The surface covered by this nanobody was a stretch of strands and neighbouring loops, dotted with aromatic side chains, on a disease resistance R13L4/SHOC-2-like LRR domain-containing protein from the grass family. All structures, and every verdict on whether a change raised, lowered or preserved binding, were computed rather than measured.

Target sequence: MVTELYNLRYLDFSHTKVKQIPASFRKLVNLQVLDLRFSYVEELPLEVTMLTNLRHLHVSAVYEFQERSLNCFSATNIPGNICRLKNLQALQTVSANKDLVSQLGNLTLMRSLAIMKVRQSYIAELWSSLTKMPNLSRLFISAYDMDEILDLKMLKPLPNLKLF

Starting nanobody: QVQLQESGGGLVQAGGSLRLSCAASERIEDLDAVGWFRQAPGREREFLAQILKVGDLTYYAESVKDRTTISRDNAKNTVYLEMNNLNADDTGIYFCAALKYDYDDIAPYYKYWGQGTQVTVSS

Backbone model:
Amino acid sequence: MVTELYNLRYLDFSHTKVKQIPASFRKLVNLQVLDLRFSYVEELPLEVTMLTNLRHLHVSAVYEFQERSLNCFSATNIPGNICRLKNLQALQTVSANKDLVSQLGNLTLMRSLAIMKVRQSYIAELWSSLTKMPNLSRLFISAYDMDEILDLKMLKPLPNLKLF
Amino acid sequence: QVQLQESGGGLVQAGGSLRLSCAASERIEDLDAVGWFRQAPGREREFLAQILKVGDLTYYAESVKDRTTISRDNAKNTVYLEMNNLNADDTGIYFCAALKYDYDDIAPYYKYWGQGTQVTVSS
């Protein structure tokens, strides 16, 4: 039913028992905001990458809890080609991987990014992508796990940034 | 602003049990996450248990999961922490923490913390 609303610009399924995103979501071509935080959705389907007007994508994973952190939720797995959504201004909270990190530099309009499970092996590439985001003002980064150490000392400062 | 108040601390005999309460300035069922932590002198704050609004999902630290229960009572507007078989290592300040998710939040941390309640386990 929701996918028959082609003019829909804002969709908030946060705090719901939604578990699956149907393939018909590709039809929501005018969607600008999608909020799935605190839902049962564990990963986003490829069809979300077709929502080219999307500006704000908010997700979280409630099933991947790490007891050694002060975090109350974790990151969502997303398809590698999400970086084709060049209008994205907010992307939070997503799980890092090499494919995502290699493409993040395409999201030049980013203002707010939350990315978790980052490995030292690609931290420099991640940072290089972040330098292509002149409007980035809010950034959250966390390591792959409690044992992963991220060395940020060699990396250039980013203007207008507050690290959380 | 969510304000949290812990109660139920004090002196407990080894082998005994505790039941801590966390009251909130807002309806407890509107908080996205409520957690319990503790801090012994000279140590880092330690996660114990959390309960999420969605599905009433509960998570426990491995070290205490076999003797600990977190629960929510919406009628009394309270989240409880119950812990059995206490020992001296359980001595510390116990904190209730909460998240009420705001659209503008970026970090996954608990935002609101109580002042804590002291629990002392004697032999």
């Amino acid at each position: 039913m929701v996918t028959e609303l082609y003019n829909l610009r804002y969709l908030d399924f946060s705090h719901t028992k939604v578990k699956q995103i149907p393939a018909s979501f590709r039809k929501l071509v005018n969607l600008q905001v999608l909020d799935l935080r605190f839902s049962y959705v564990e990963e986003l389907p490829l069809e979300v990458t077709m929502l080219t007007n999307l500006r704000h994508l908010h997700v979280s994973a409630v099933y991947e809890f790490q007891e050694r952190s002060l975090n109350c939720f974790s990151a969502t797995n997303i398809p590698g080609n999400i970086c084709r959504l060049k209008n994205l201004q907010a992307l939070q909270t997503v799980s890092a991987n090499k494919d995502l990190v290699s493409q993040l530099g395409n999201l030049t309009l980013m203002r707010s990014l939350a990315i978790m499970k980052v490995r030292q092996s690609y931290i420099a590439e991640l940072w290089s992508s972040l330098t292509k985001m002149p409007n980035l003002s809010r950034l959250f980064i966390s390591a792959y796990d409690m044992d992963e150490i991220l060395d940020l000392k060699m990396l250039k400062p980013l203007p207008n940034l507050k690290l959380f | 602003q969510v304000q949290l108040q812990e109660s139920g601390g004090g002196l407990v005999q080894a082998g005994g049990s505790l039941r801590l309460s966390c009251a909130a300035s807002e309806r407890i069922e509107d908080l996205d996450a409520v957690g319990w932590f503790r801090q012994a002198p000279g140590r880092e704050r330690e996660f114990l248990a959390q309960i999420l609004k969605v599905g009433d999902l509960t998570y426990y630290a491995e070290s205490v999961k076999d003797r600990t229960t977190i629960s929510r009572d919406n009628a009394k507007n309270t989240v409880y922490l119950e812990m059995n078989n206490l020992n001296a290592d359980d001595t510390g300040i116990y904190f209730c923490a909460a998240l009420k998710y705001d659209y503008d939040d970026i970090a996954p941390y608990y935002k609101y913390w109580g002042q804590g309640t002291q629990v002392t386990v004697s032999s």

Residues are numbered sequentially along each chain, not by an antibody scheme. Each variant was built on and compared with the reference, the best design up to that point.

Following D32N, predicted binding to the target was reduced. In CDR1, Asp32 had hydrogen-bonded to target His15 and rested against both it and Phe38. The variant had no reliable pose, but since asparagine is nearly the same size, the carboxylate probably mattered.

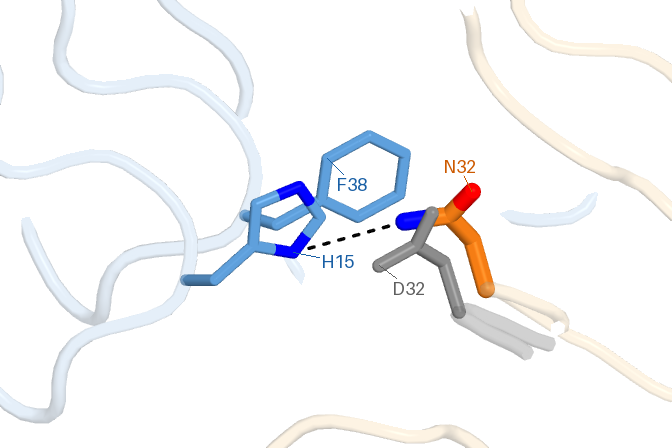
D32N beside target His15 and Phe38, with the old side chain gray, the new one orange and target residues blue. Only one of the repeated predictions is pictured each time, with dashes for its possible hydrogen bonds; only those that persist from model to model count as bonds in the text.

With Y59V and Y109H, the modelled affinity fell. Tyr59 in CDR2 had hydrogen-bonded to the backbone of target Val62 and lain against Phe65, while Tyr109 in CDR3 met target Asn71 and Phe140. Valine cannot make that side-chain bond and histidine offers a smaller ring, but the complex was too uncertain to blame either.

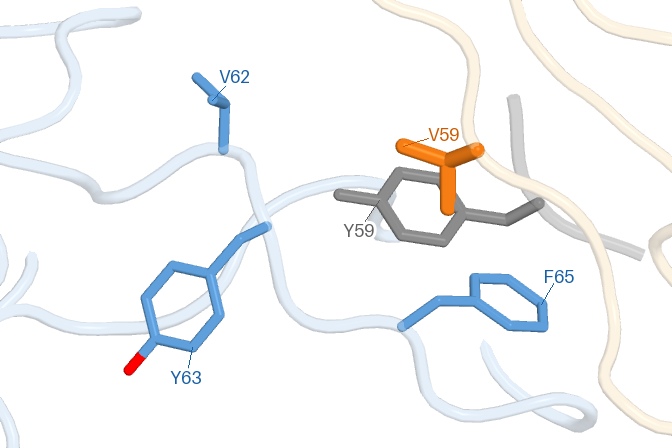
Y59V near target Val62, Tyr63 and Phe65.

For L99N with D102N, both in CDR3, the predicted affinity showed no real departure from the reference, which was retained. Leu99 had touched target Phe38, Cys72 and Phe73, and asparagine kept only Cys72. Asp102 had merely grazed target Arg37. Leucine's aromatic contacts therefore seemed dispensable.

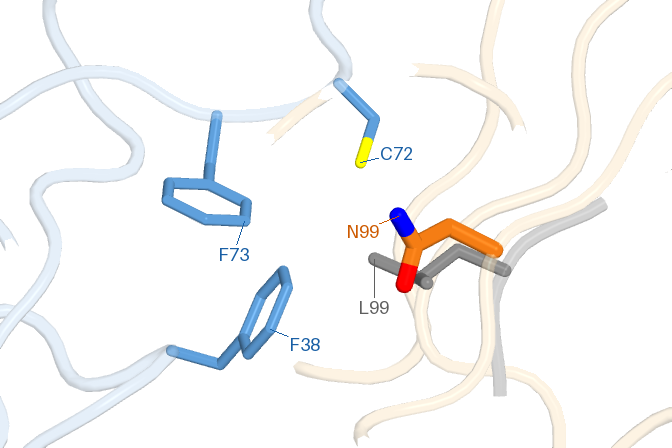
L99N with target Phe38, Cys72 and Phe73.

Bearing the Q50S substitution, the binder was expected to bind less strongly. Gln50 in CDR2 had leaned on target Phe65. Serine may be too short to reach that ring, although no dependable pose emerged to show it.

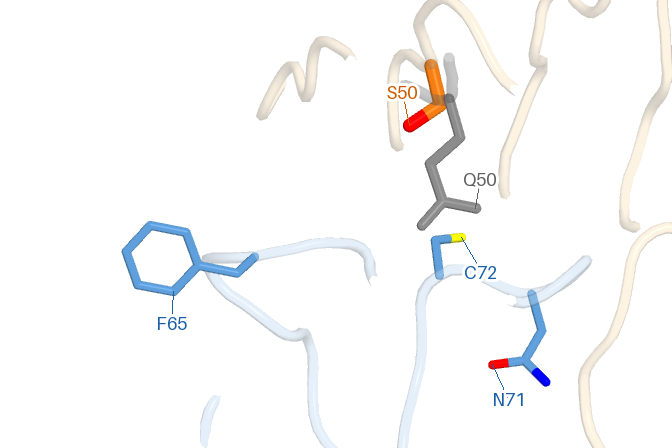
Q50S near target Phe65, Asn71 and Cys72.

Scoring P108I suggested poorer binding. Pro108 in CDR3 had nestled among target Asn71, Phe73, Met116 and Phe140, with a backbone-to-backbone hydrogen bond to Cys72. The variant could not be placed with confidence. Isoleucine is also hydrophobic, so proline's compact shape or its restraint of the loop was probably what counted.

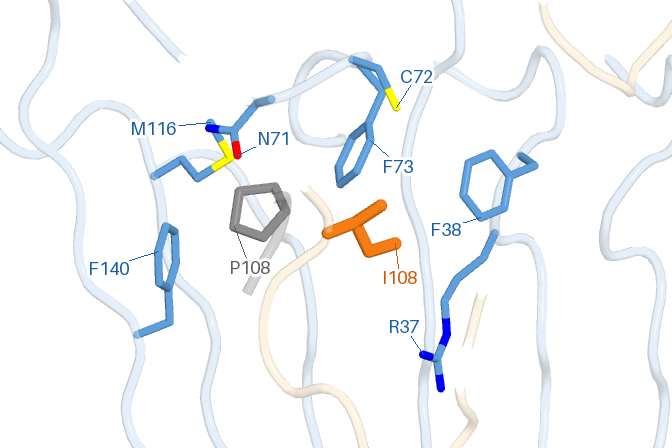
P108I amid target Asn71, Cys72, Phe73, Met116 and Phe140.

Following Y59R and Y109W, computed binding was enhanced, and this variant became the reference. Arg59 preserved tyrosine's bond to the target Val62 backbone and its contact with Phe65. Trp109 kept target Phe140 and traded Asn71 for Leu70, a plausible partner for a broad, nonpolar ring. Elsewhere, binder Tyr101 switched its hydrogen bond from target Arg37 to Gln92, and binder Leu57 reached target Val62. Neither substitution could be credited alone.

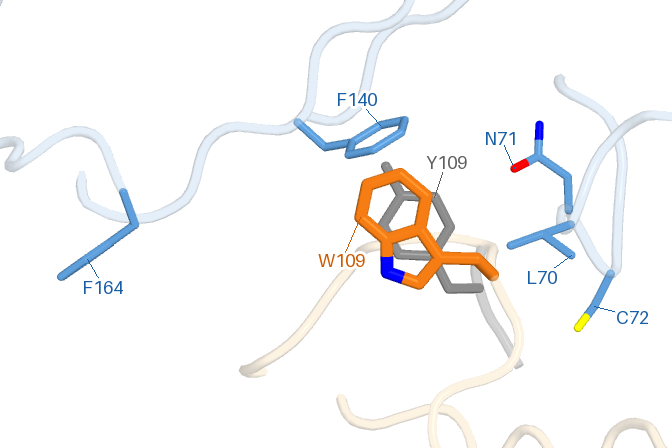
Y109W with target Leu70, Asn71 and Phe140.

With G55L and W109I, the predicted affinity dropped sharply. Gly55 in CDR2 had only brushed target Lys17, whereas Trp109 had covered target Leu70 and Phe140. No trustworthy pose remained. Losing the large ring, crowding the glycine site, or both could have been responsible.

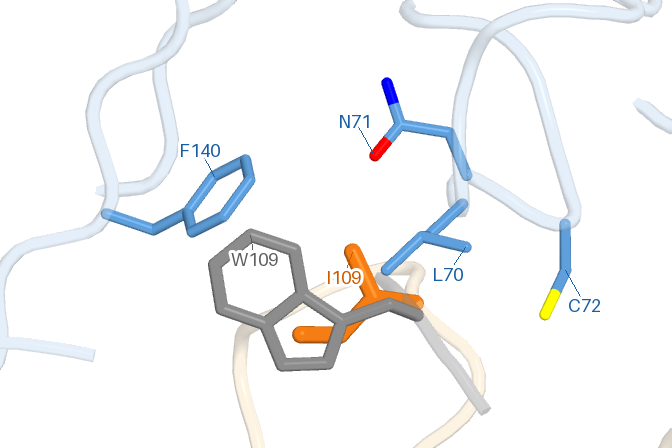
W109I near target Leu70 and Phe140.

The computed affinity for L57R marked a decline from the reference. Leu57 in CDR2 had sat against target Val62, but arginine only skimmed target Tyr40 and Tyr63. A charged side chain apparently made a poor replacement at this small hydrophobic contact.

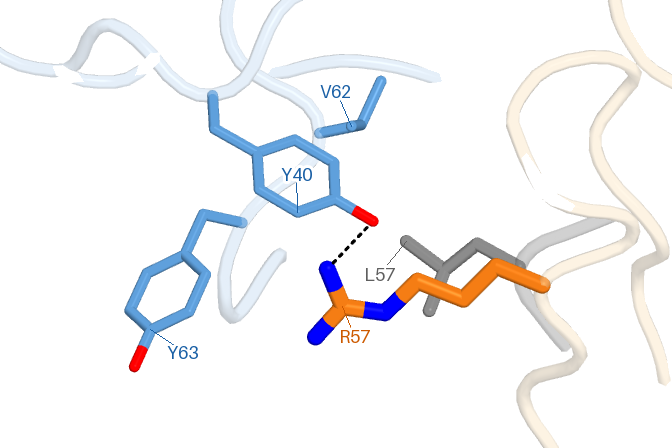
L57R beside target Tyr40, Val62 and Tyr63.

Bearing Y101W and P108Y, the binder was predicted to bind far less strongly. Tyr101 in CDR3 had rested on target Arg37 and hydrogen-bonded to Gln92, while Pro108 occupied its niche by target Phe73. Both replacements added bulk, which may have disrupted the loop's fit, but the pose was too doubtful to tell.

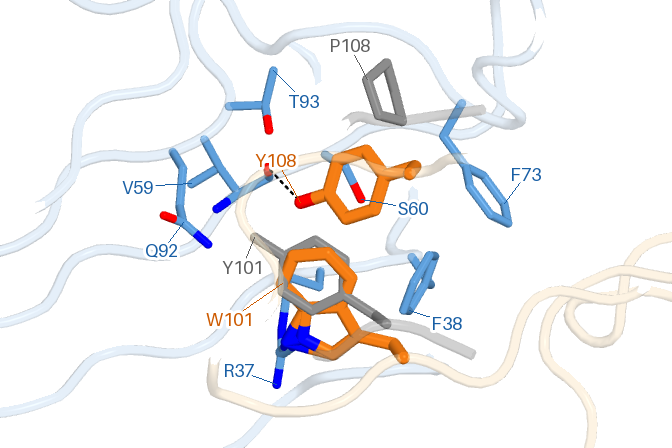
Y101W and P108Y near target Arg37, Phe38, Phe73 and Gln92.

Scoring Y101Q with Y110F suggested better binding, and both were carried forward. Gln101 gave up target Arg37 and Gln92 for Phe73. Phe110 in CDR3 stayed on target Cys72, though the backbone bond from Tyr110 to target Leu70 disappeared. Meanwhile, binder Arg59 gained a hydrogen bond to the target Cys72 backbone. The benefit may have come from this resettling, as the local contacts did not explain it.

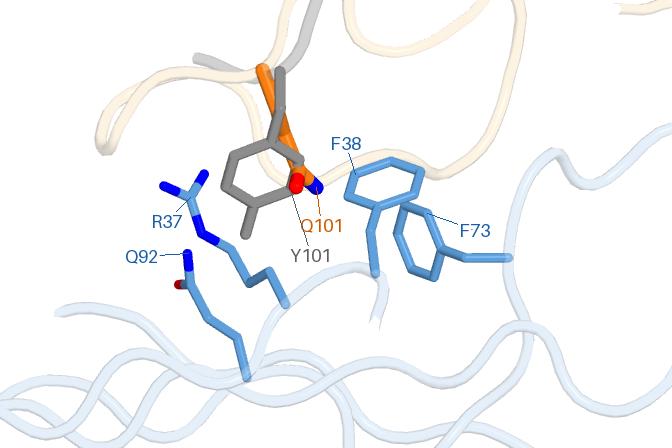
Y101Q with target Arg37, Phe38, Phe73 and Gln92.

Following R59Q and I106R, modelled binding was greatly reduced. Arg59 had bonded to the backbone of target Val62, Glu64 and Cys72, and the shorter glutamine held only the Val62 bond. Ile106 in CDR3 had fitted against target Gln92, Ala114, Arg138, Leu139 and Phe140. Arginine left most of that patch and lay near the like charge of target Arg37. Either substitution could have been costly.

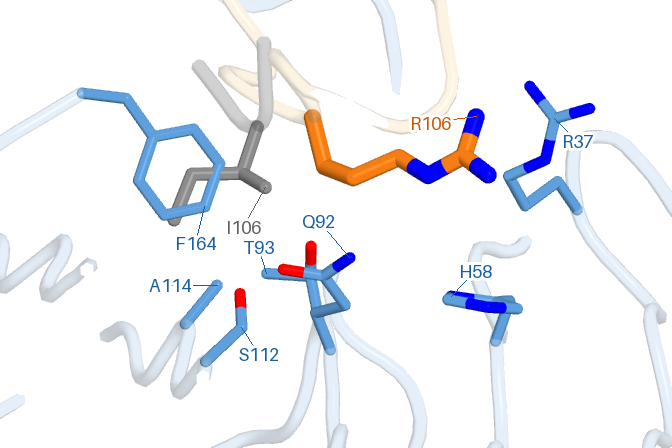
I106R near target Arg37, Gln92 and Ala114.

With L57W and P108I, the expected affinity fell steeply. Trp57 made only glancing contact with target Tyr40, Val62 and Tyr63, where leucine had sat firmly on Val62. Ile108 kept much of proline's surroundings and added a backbone bond to target Phe73, but lost Phe140. Binder Arg59 also released target Cys72. The individual costs could not be separated, though P108I had already fared badly alone.

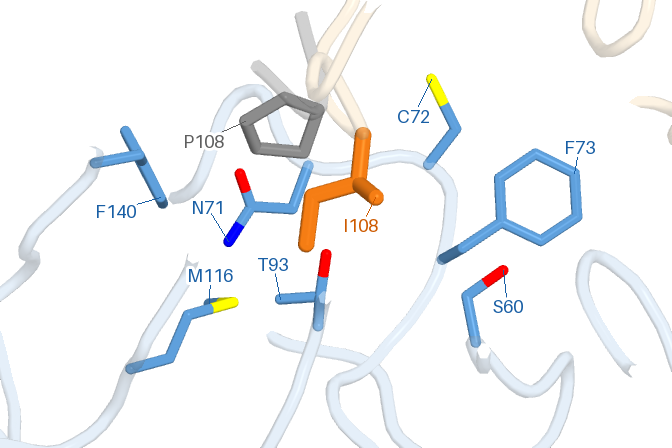
P108I with target Asn71, Cys72, Phe73 and Phe140.

For Y103F, the predicted affinity was an improvement, and the variant became the reference. Tyr103 in CDR3 had hydrogen-bonded to target His56 and His58 in the starting design, but by now it scarcely reached the target, grazing Arg138. Phenylalanine settled against target Tyr10, Val33, His56 and His58, and the backbones of binder Asp102 and Asp105 bonded to target Arg37 and Gln92, respectively. Removing the hydroxyl probably let the ring lie more comfortably on this partly nonpolar strand surface.

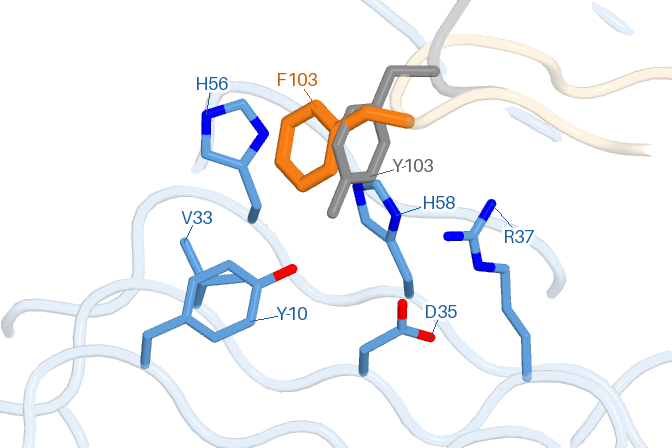
Y103F against target Tyr10, Val33, His56 and His58.

Bearing K53R and I106V, the binder was predicted to bind with about the same strength, so neither was adopted. Arg53 in CDR2 touched target His15 just as lysine had. Val106 lost target Gln92, Arg138 and Leu139 but kept Phe140 and picked up Ala114, suggesting that a smaller branched hydrophobe could serve here.

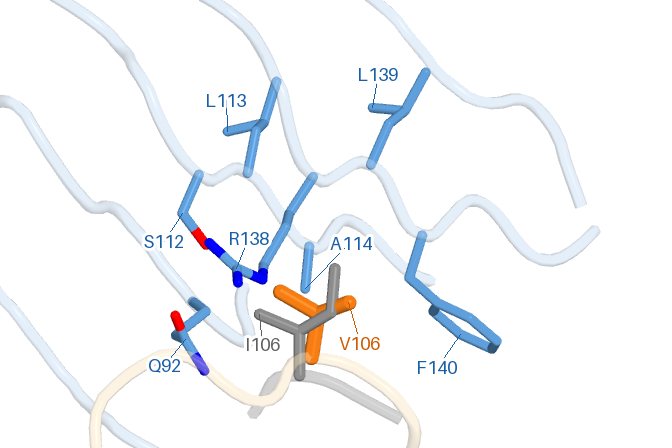
I106V near target Gln92, Ala114, Arg138, Leu139 and Phe140.

Scoring I28V with A107Y suggested better binding, and the pair entered the reference. Position 28 in CDR1 made no lasting target contact before or after. In CDR3, Ala107 had hardly touched target Phe73, whereas tyrosine lay against target Phe140. That aromatic pairing was the likelier source of the gain, although it was not tested alone.

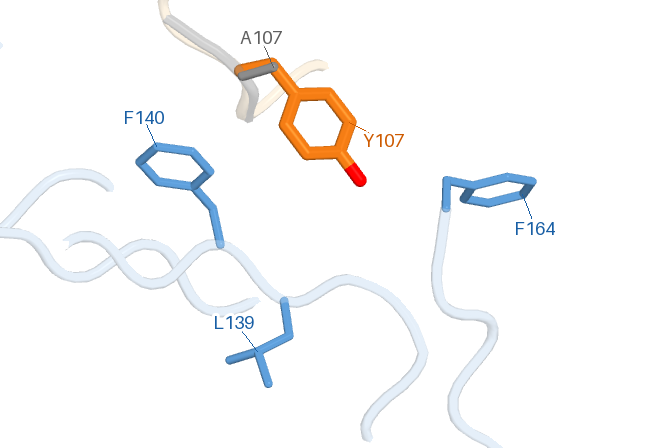
A107Y beside target Leu139, Phe140 and Phe164.

Following Q101D and P108Y, computed binding was much reduced, and no credible pose was found. Gln101 had been only lightly engaged with target Arg37, Phe38 and Phe73, while Pro108 had still been closely held. Losing proline was the more obvious suspect, but the new negative charge may have contributed.

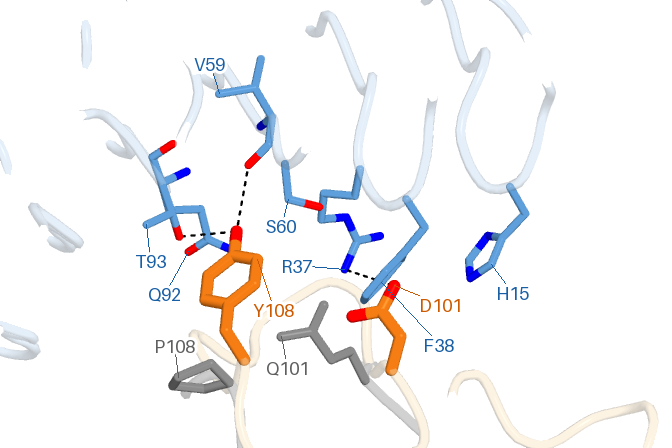
Q101D and P108Y near target Arg37, Phe38 and Gln92.

With D32E and G55L, the predicted affinity fell. Glu32 still touched target His15 and Phe38 but lacked aspartate's hydrogen bond to His15, hinting that length mattered as well as charge. Leu55 reached target Tyr40, while binder Val54 lost that same contact, so the added bulk seemed only to displace a neighbour.

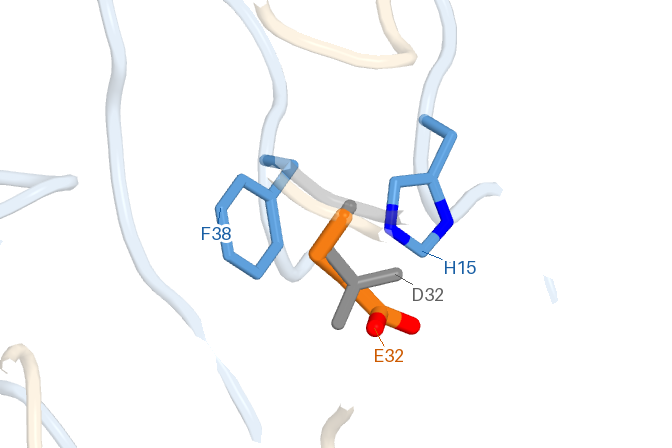
D32E with target His15 and Phe38.

The best design overall carried I28V, Y59R, Y101Q, Y103F, A107Y, Y109W and Y110F. It was predicted to bind far better than the starting nanobody, with a confidently modelled interface.

Final nanobody: QVQLQESGGGLVQAGGSLRLSCAASERVEDLDAVGWFRQAPGREREFLAQILKVGDLTRYAESVKDRTTISRDNAKNTVYLEMNNLNADDTGIYFCAALKQDFDDIYPWFKYWGQGTQVTVSS

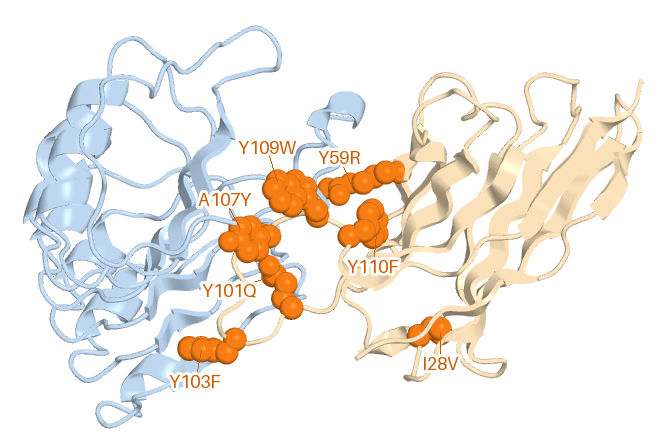
The final complex, with the target pale blue, the binder pale orange and side chains that differ from the start shown as orange spheres.

The predictions favored a largely hydrophobic CDR3 spread over the target's strands and its Asn71 to Phe73 loop. Binder position 108 called for proline, and position 103 for phenylalanine against target Tyr10, Val33, His56 and His58. Around target Phe140, the better designs had a branched aliphatic residue at 106, tyrosine at 107 and tryptophan at 109, with Phe110 nearby on target Cys72. Outside CDR3, the models favored Asp32 bonding to target His15, Leu57 on target Val62, and a long hydrogen-bond donor, Arg59, reaching the target backbone at Val62, Glu64 and Cys72.

Binder positions 53 and 99 appeared more forgiving. The predictions argued against replacing Pro108, altering Asp32 even conservatively, shortening Gln50 or putting arginine at 57. On the weaker evidence of paired substitutions, they also disfavored bulk at 55, small side chains at 59 and 109, and a positive charge at 106, close to target Arg37.